The target is a DUF934 domain-containing protein from Pseudomonadota, possibly a single domain of it.

Target sequence: MQLVKGNRRIQDHWVRLDGEAQIPDVGDIIVPITRWPADRSMLLARKGGVGVVIEGGDSLEAIREDLEQITLVVLDFPSFADGRNYSNARLLRERHRYTGELRAVGEVLRDQLFYLARCGIDAYEVRDDCDIDDFLLGLNDFSQVYQATGDDRTPIYRLRARAS

Its site takes in a loop at P78 to G83, a helical stretch from R84 to R95, the region from E107 to R118, and a patch around F142 and Y146. Charged, aromatic and aliphatic side chains mingle here.

The binder is an 81-residue helical minibinder that starts as: DEEIEEIIKYAEEIIYDFERLFFSTVKERKKEKKKLKKKKKKKKKKTKKIEKKIKKLKEKMIILMEIMDLIMKIIYKLIDN

Co-folded model of the target and the binder:
């Protein structure tokens, strides 16, 4: 898998733990959100970075009050047509004002990239056989139409960030 | 306020429905683009109908995004209150 952020490929140093793995003292780790209630105190006490992976059916409530201490949120898209994590991305950015990395994984396709970005997602995990330059063309699929109409299609989270 | 939270929840469910329609439209447009690619190998004239449909589907996707953006603006106005 390749990681794309800031219109380029970057190195991914995060380690995803399964639901039973012992939590290491060091290193940047990602845990399932379902594990957060039981491990909260330990995770927040770590020196290393803490990330949370959310599947579409999961509620954000378990991490809501800890978001300032969570540097990565991973949204898993089992299908590009599953809207639940698009909604979670919007909630994180606009309602909860999350400023950390918001990463899409799973079925992440070029044709959805523009919409993923509009929801506030800023990092993308893609297959190793994916042409990154071709994938990133998806960000521009609709920009010409918006510019031609003169419409301001700034995502709401950018508007709120500018006001604060 | 519990009433405002219920309105927000309902609005988010509406966005989910529009997202489903948006991505269904993406899938249909992708299918039509594949048809166009095949027909360009043969010869033209038969491609105008497909090109028109691809354009219409893009316009539908834009309208769906505009609707969702408007609903999101309403939701955030309610949250800010």
């Amino acid at each position: 898998m390749q990681l794309v952020k800031g219109n380029r490929r970057i190195q991914d140093h995060w380690v995803r733990l399964d639901g039973e793995a012992q939590i290491p003292d060091v290193g940047d780790i990602i845990v399932p959100i379902t594990r957060w209630p039981a491990d909260r105190s330990m995770l927040l006490a770590r020196k290393g970075g803490v990330g949370v992976v959310i599947e579409g059916g999961d509620s954000l409530e378990a991490i809501r009050e800890d978001l300032e201490q969570i540097t990565l949120v991973v949204l898993d898209f089992p299908s590009f047509a599953d809207g639940r994590n698009y909604s979670n991305a919007r909630l994180l950015r606009e309602r909860h004002r999350y400023t950390g990395e918001l990463r899409a994984v799973g079925e992440v396709l070029r044709d959805q990239l523009f919409y993923l970005a509009r929801c506030g997602i800023d990092a993308y995990e893609v297959r190793d056989d994916c042409d990154i330059d071709d994938f990133l063309l998806g960000l521009n699929d609709f920009s010409q139409v918006y510019q031609a109409t003169g419409d301001d299609r700034t995502p709401i989270y950018r508007l709120r960030a500018r006001a604060s | 306020d519990e009433e405002i939270e219920e309105i927000i929840k309902y609005a988010e469910e509406i966005i989910y429905d529009f997202e489903r329609l948006f991505f269904s439209t993406v899938k249909e447009r992708k299918k039509e683009k594949k048809k166009l690619k095949k027909k360009k190998k043969k010869k033209k004239k038969k491609t105008k109908k497909i090109e028109k449909k691809i354009k219409k589907l893009k316009e539908k996707m834009i309208i769906l995004m505009e609707i969702m953006d408007l609903i999101m603006k309403i939701i955030y106005k309610l949250i800010d209150n």

This design has no reliably predicted placement on the target. All structures and outcomes here are model-based predictions, untested by experiment. Each trial edits the best design so far, called the parent sequence.

## Trial 1

Will V26R+M72H let the binder engage the target more strongly? No, it is predicted to bind less strongly.

Each helix trades a hydrophobic side chain for a more polar one. Neither design settles convincingly on the target, so contacts cannot explain the decline. The edits are dropped.

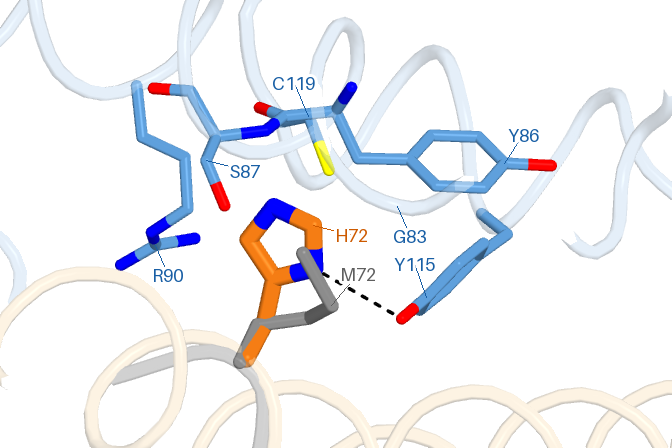
M72H near target Y86, S87, R90 and Y115, with the old side chain (gray) overlaid on the new pose, the new one orange and target residues blue. Throughout, dashed lines are the polar contacts of just the one model drawn; the discussion ignores those that don't recur across predictions.

## Trial 2

True or false: the Y16K+M72F variant binds less tightly than the parent sequence? True, its modelled binding is weaker.

The first helix swaps an aromatic ring for a positive charge, while the second gains a ring. With the placement still uncertain, the cause is unclear, and the starting design stays.

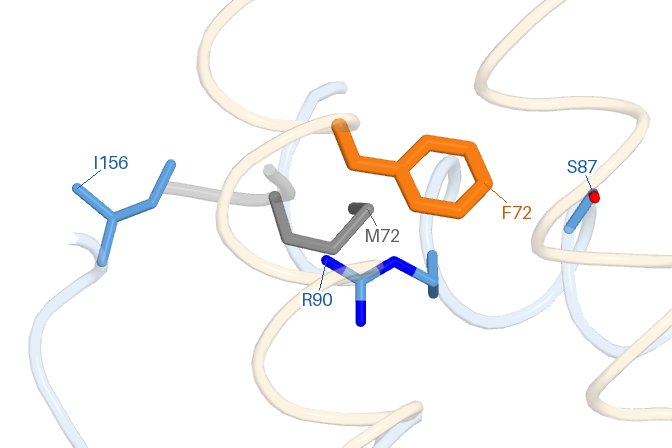
M72F near target S87, R90 and I156.

## Trial 3

Which better describes E19Q+I79L: a stronger binder than the parent sequence, or a weaker one? A far stronger one, as predicted.

A defined pose emerges. Binder Q19, in the first helix, rests against target G83. Binder L79, near the end of the second, lies against target R95 and hydrogen bonds to it through its own backbone. Removing a negative charge near target D82 may help, as may leucine's different branching, but the effects cannot be separated. Both edits are carried forward.

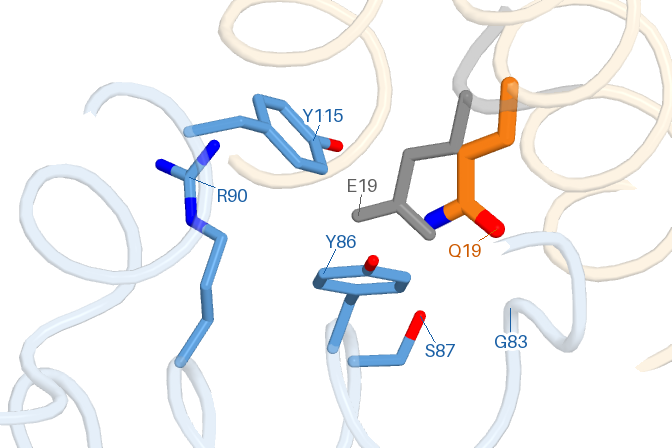
E19Q among target G83, Y86, S87, R90 and Y115.

## Trial 4

Will F23I+K27R+M61L strengthen the binder's hold? Yes, the computed binding is far stronger.

In the first helix, F23 lies against target F80, Y86, Q112 and Y115; the smaller I23 keeps Y86 and meets A81 and D82. Binder K27 has no lasting partner, whereas R27 hydrogen bonds to the backbone of target P78 and S79, rests on A81 and forms a salt bridge with E107. Arginine's broad guanidinium group can serve several acceptors at once. In the second helix, L61 keeps methionine's contact with target F142 and adds D111.

As the pose shifts, binder Q19 gains hydrogen bonds to the backbone of target G83 and R84, though binder K30 loses its salt bridge to target D111. The edits share the credit, and all enter the parent sequence.

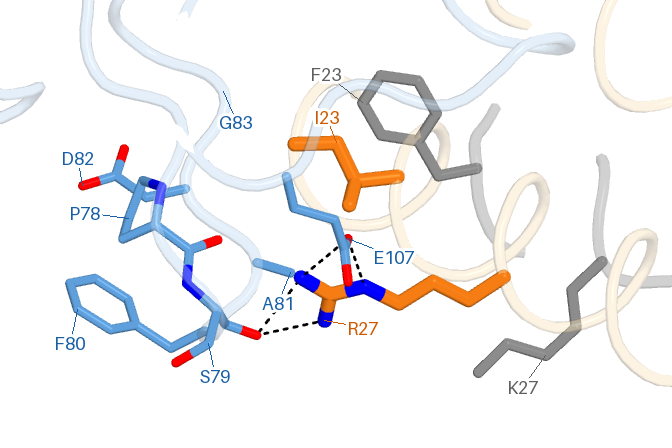
F23I+K27R beside target P78 to G83 and E107.

## Trial 5

True or false: E5K+V26S loosens binding relative to the parent sequence? True, it is predicted to bind far less tightly.

Binder position 5 has no steady contact with either charge. Binder V26 nestles against target L109, D111 and Q112, while the small, polar serine keeps only D111. The pose moves, and binder Q19 loses its bonds to the target backbone. Lost packing is a plausible cause, though E5K may contribute. Neither edit is kept.

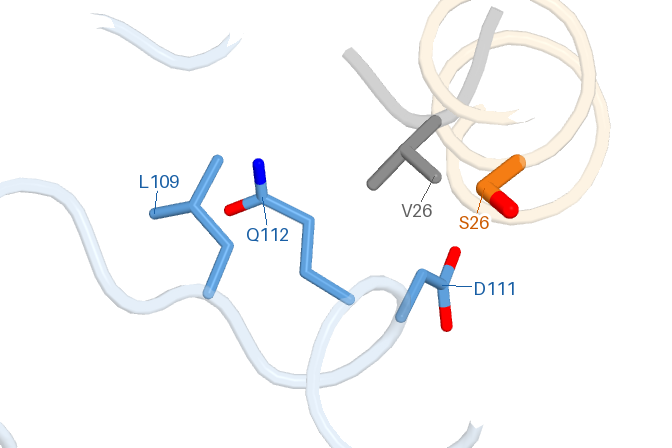
V26S beside target L109, D111 and Q112.

## Trial 6

Is F22L+R29L+L61F a stronger binder than the parent sequence, or a weaker one? A far weaker one in the prediction, with no dependable pose.

In the parent sequence, F22 contacts target Y86, Q112 and Y115, binder R29 pairs with target D111, and binder L61 sits against target D111 and F142. The edits remove a ring, remove a charge and add bulk, respectively. Any could be responsible, and all are discarded.

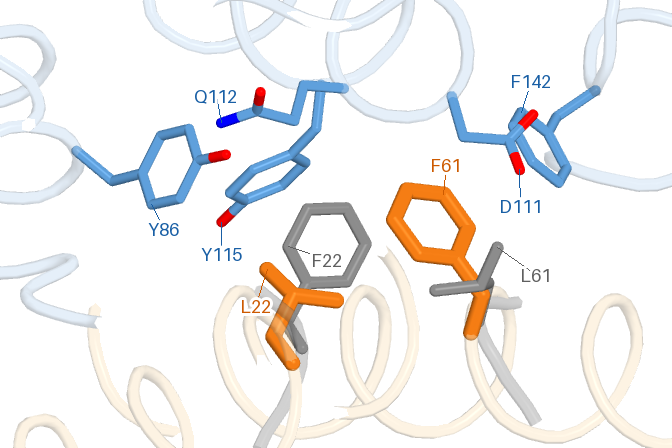
F22L+L61F overlaid on the earlier pose, with target Y86, D111, Q112, Y115 and F142.

## Trial 7

Will I23M+K33R+K73E let the binder engage more strongly? No, about as strongly, according to the model.

Binder M23 retains target A81 and Y86, exchanging D82 for F77 and Q112. Binder R33 preserves lysine's salt bridge to target D111. In the second helix, previously unengaged position 73 now pairs with target R90 and R160, but also approaches the like-charged E94. Meanwhile, binder Q19 loses its bond to the backbone of target R84. Gains and losses may cancel, and the parent sequence stays.

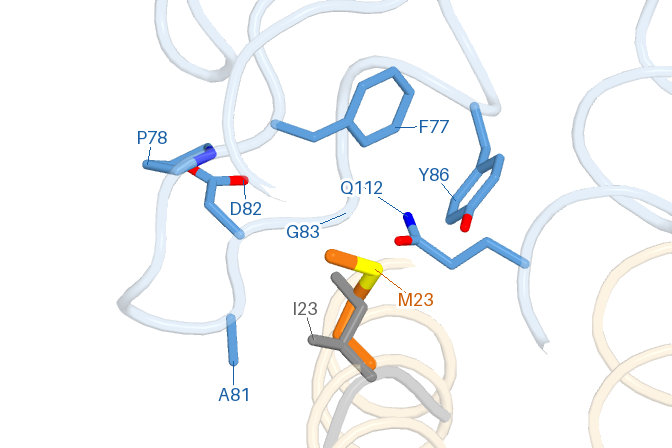
I23M among target F77, A81, D82, Y86 and Q112.

## Trial 8

True or false: the V26S+I62L variant binds less tightly than the parent sequence? True, predicted binding falls sharply, and no clear placement remains.

Serine again replaces the valine facing target L109. In the second helix, I62 normally fits against target F142 and V145, and leucine offers the same volume in a different shape. Its own effect cannot be separated from that of V26S, and both are dropped.

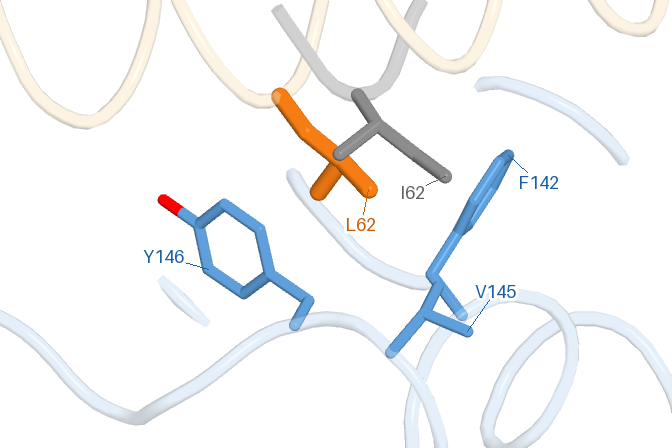
I62L overlaid on the earlier pose, with target F142, V145 and Y146.

## Trial 9

Which better describes K58Y+I62H: stronger than the parent sequence, or weaker? Far weaker, as modelled.

Binder K58 hydrogen bonds to the backbone of target D141 and lies along F142; tyrosine keeps only the latter contact. Binder H62 merely grazes target F142, I156 and Y157, giving up isoleucine's close fit. This patch may prefer a flexible donor beside an aliphatic side chain. The parent sequence stands.

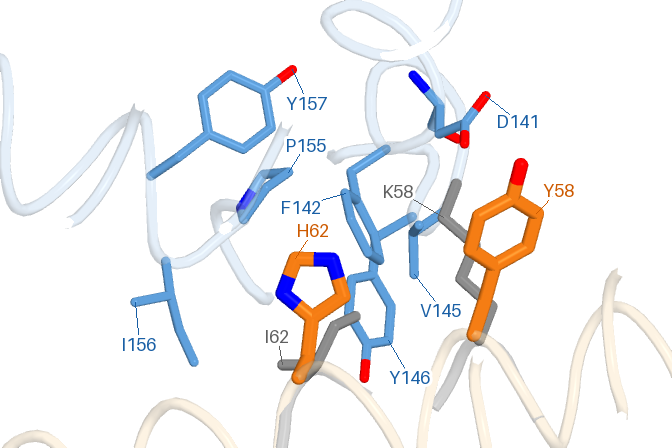
K58Y+I62H near target D141, F142, V145 and I156, with the old binder overlaid on the new pose.

## Trial 10

Will R27K+K33E give the binder a firmer grip? No, the expected grip is far weaker, and the pose becomes uncertain.

Lysine keeps the charge at binder position 27 but probably cannot reproduce arginine's network with target P78, S79 and E107. Further along the first helix, K33E turns a salt-bridge partner of target D111 into a like charge. Either could do harm, and neither is kept.

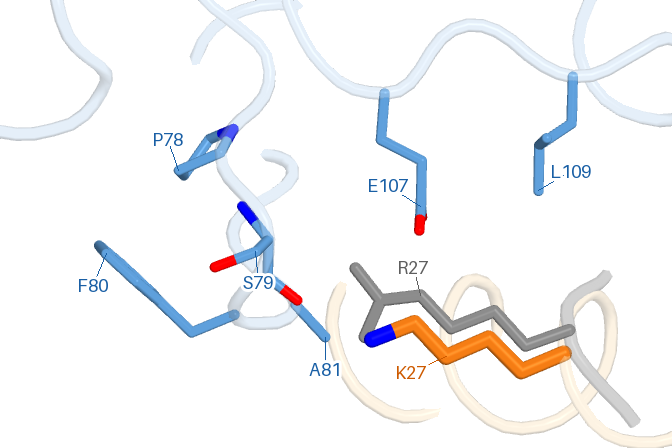
R27K overlaid on the earlier pose, with target P78, S79, A81 and E107.

## Trial 11

True or false: S24I+V26S+Y76L binds less tightly than the parent sequence? True, and by a large predicted margin.

Binder position 24 loses its faint contact with target A81, and binder S26 only brushes valine's former partners. Binder Y76 lies against target L91, E94 and R95 while hydrogen bonding to E94 and the backbone of R90. Leucine, lacking both ring and hydroxyl, just rests against E94. Losses on both helices may add up, and the edits are set aside.

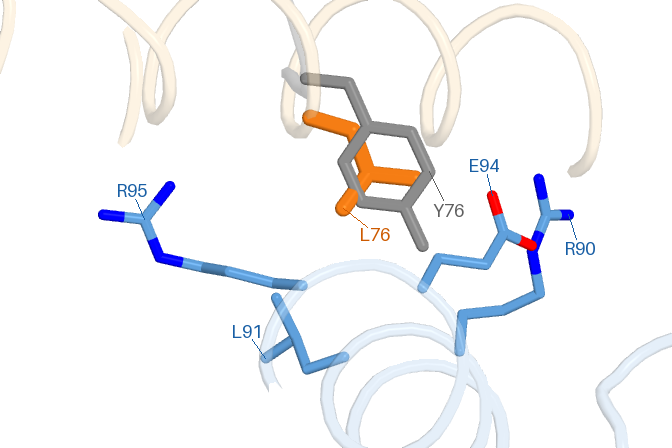
Y76L beside target R90, L91, E94 and R95.

## Trial 12

Does K58E+L79I make a stronger binder or a weaker one? A much weaker one, by computation.

Glutamate at binder position 58 cannot donate lysine's hydrogen bond to the backbone of target D141, and only skims Q144 and V145. Restoring binder I79 keeps the packing against target R95 but loses the backbone hydrogen bond. The pose shifts, separating binder F22 from target Y86, so the damage may extend beyond the edited helix. Both edits are dropped.

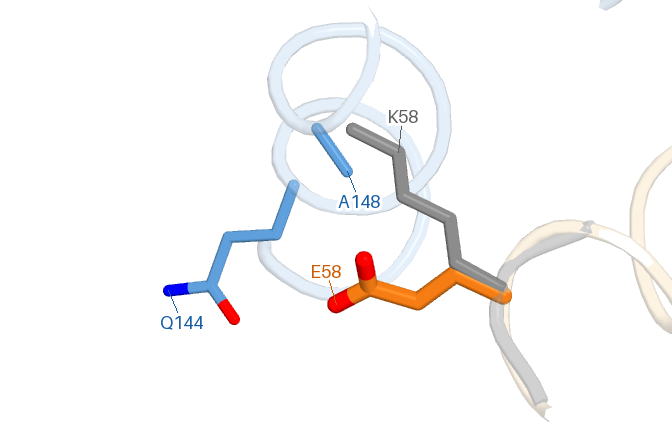
K58E near target Q144 and A148, with the old binder overlaid on the new pose.

## Trial 13

Will I15W+Y76F let the binder engage the target more strongly? No, far less strongly in the model.

Binder I15 hardly reaches target S87, whereas tryptophan leans on target Y86. One turn away, however, binder Q19 loses its hydrogen bonds to target G83, R84 and S87. Binder F76 contacts target R90, L91 and E94 but lacks the hydroxyl for tyrosine's hydrogen bonds. The added packing seems not to repay these polar losses, and the parent sequence remains.

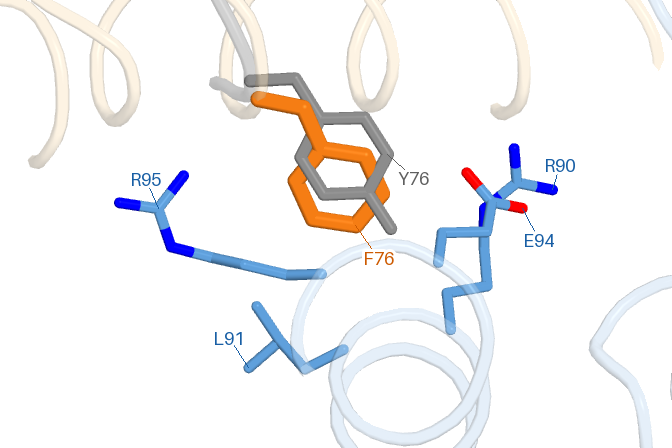
Y76F beside target R90, L91, E94 and R95.

## Trial 14

True or false: I62E+E66F+L79Q weakens binding relative to the parent sequence? True, the computed binding is far weaker.

All three edits lie in the second helix. Binder E62 keeps target F142 but loses V145, and binder F66 abandons glutamate's contact with target Y146. Binder Q79 hydrogen bonds to target R95 without leucine's packing. Placing a charge against a hydrophobic patch is probably costly, though that edit is not isolated. None is retained.

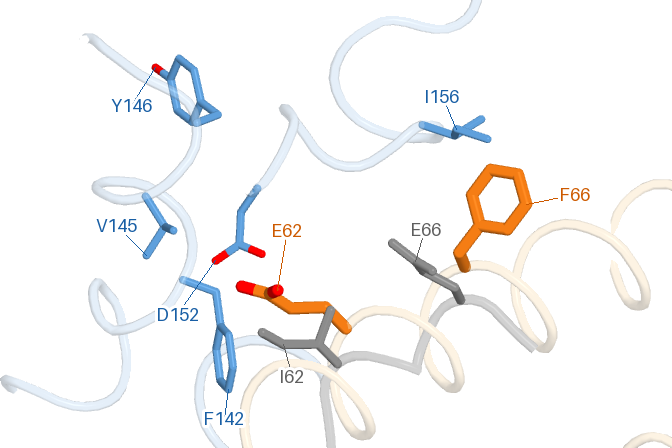
I62E+E66F near target F142, V145 and Y146.

## Trial 15

Which better describes F22I+K33Y+K73E: a stronger binder or a weaker one? A far weaker one, the model predicts.

Binder I22 loses phenylalanine's contacts with target Y86, Q112 and Y115, and binder Y33 forfeits the salt bridge to target D111. The pose shifts, with binder E73 pairing with target R90. Since K73E also appears in the roughly neutral trial 7, suspicion falls on the first-helix edits. The parent sequence is unchanged.

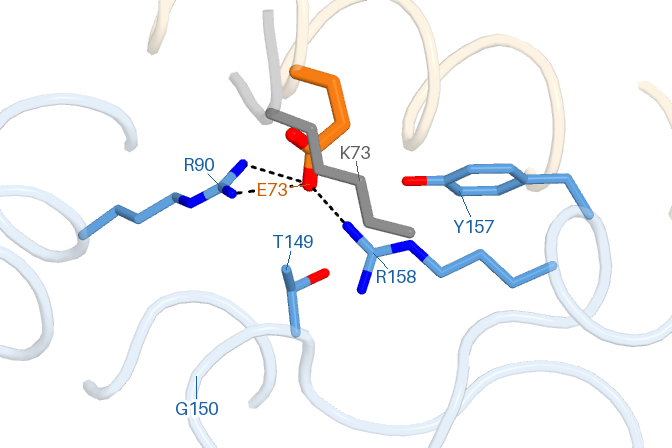
K73E near target R90, Y157 and R158.

## Trial 16

Will R27S+L61Y+L79F tighten the binder's hold? No, its predicted hold is far looser.

Binder S27 touches target F80 and seems too short to replace arginine's bonds to the loop and E107. Binder Y61 gains a hydrogen bond to target D111 but leaves F142. Binder F79 stays against target R95 without the backbone hydrogen bond. The pose moves as well, and all three edits are discarded.

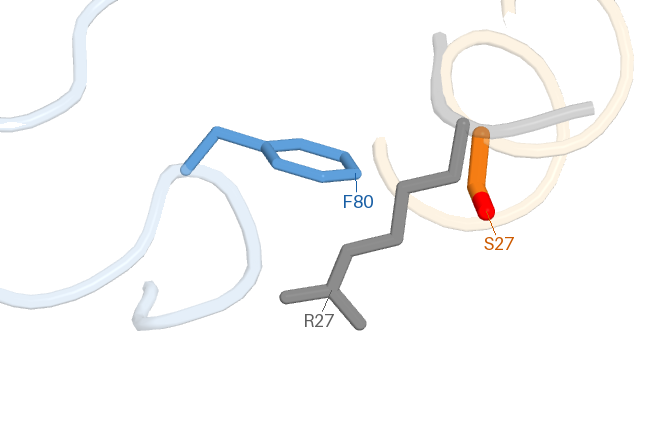
R27S beside target F80, with the old binder overlaid on the new pose.

## Trial 17

True or false: the R27Q+K58Q variant binds less tightly than the parent sequence? True, it is expected to bind far less tightly.

In a shifted pose, binder Q27 contacts only target F80, while binder Q58 scarcely reaches target D141 and F142. Glutamine can donate hydrogen bonds, but it is shorter than arginine or lysine and uncharged. Reach or charge therefore seems to matter at one or both positions, and neither edit is kept.

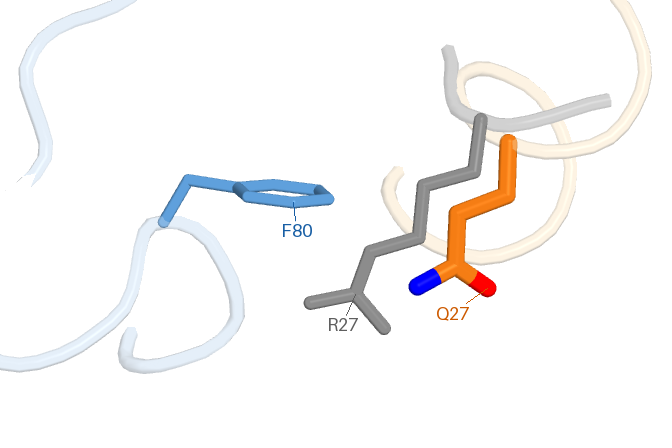
R27Q beside target F80, with the old binder overlaid on the new pose.

## The resulting design

The best design carries E19Q+F23I+K27R+M61L+I79L, from trials 3 and 4. It is predicted to bind far more strongly than the start, with a confidently modelled interface.

Final sequence: DEEIEEIIKYAEEIIYDFQRLFISTVRERKKEKKKLKKKKKKKKKKTKKIEKKIKKLKEKLIILMEIMDLIMKIIYKLLDN

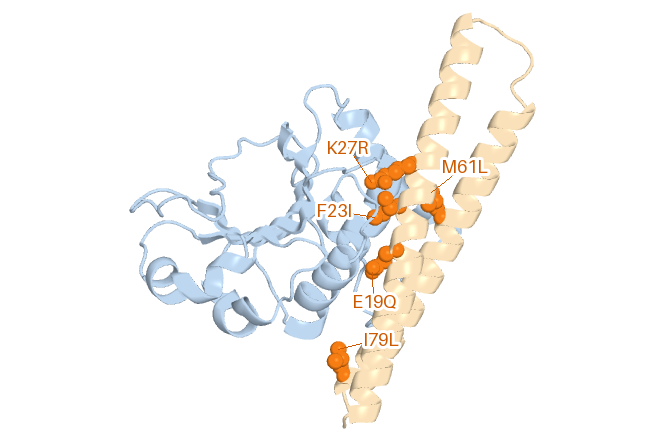
The whole complex, with the target pale blue, the binder pale orange and side chains that differ from the start as orange spheres.

Because every trial combines edits, preferences at single positions are inferences. On the binder's first helix, the predictions favor donors that reach the target's backbone: glutamine at 19 for target G83 and R84, and arginine at 27 for target P78 and S79, with a salt bridge to E107. Between them they favor an aromatic residue at 22, isoleucine or perhaps methionine at 23, and valine at 26. Positive side chains at 29 and 33 complement target D111.

On the second helix, they favor lysine at 58 and aliphatic residues at 61 and 62 around target F142, then tyrosine at 76 and leucine at 79 along target R90 to R95. Binder M65, M68 and M72 supply packing in between, and binder D69 pairs with target R90 and R118, although no trial varies these in the final pose.

The predictions disfavor combinations that shorten binder R27, put serine at 26, remove the positive charge at 33 or 58, make 62 polar, or strip the ring from F22 or the hydroxyl from Y76.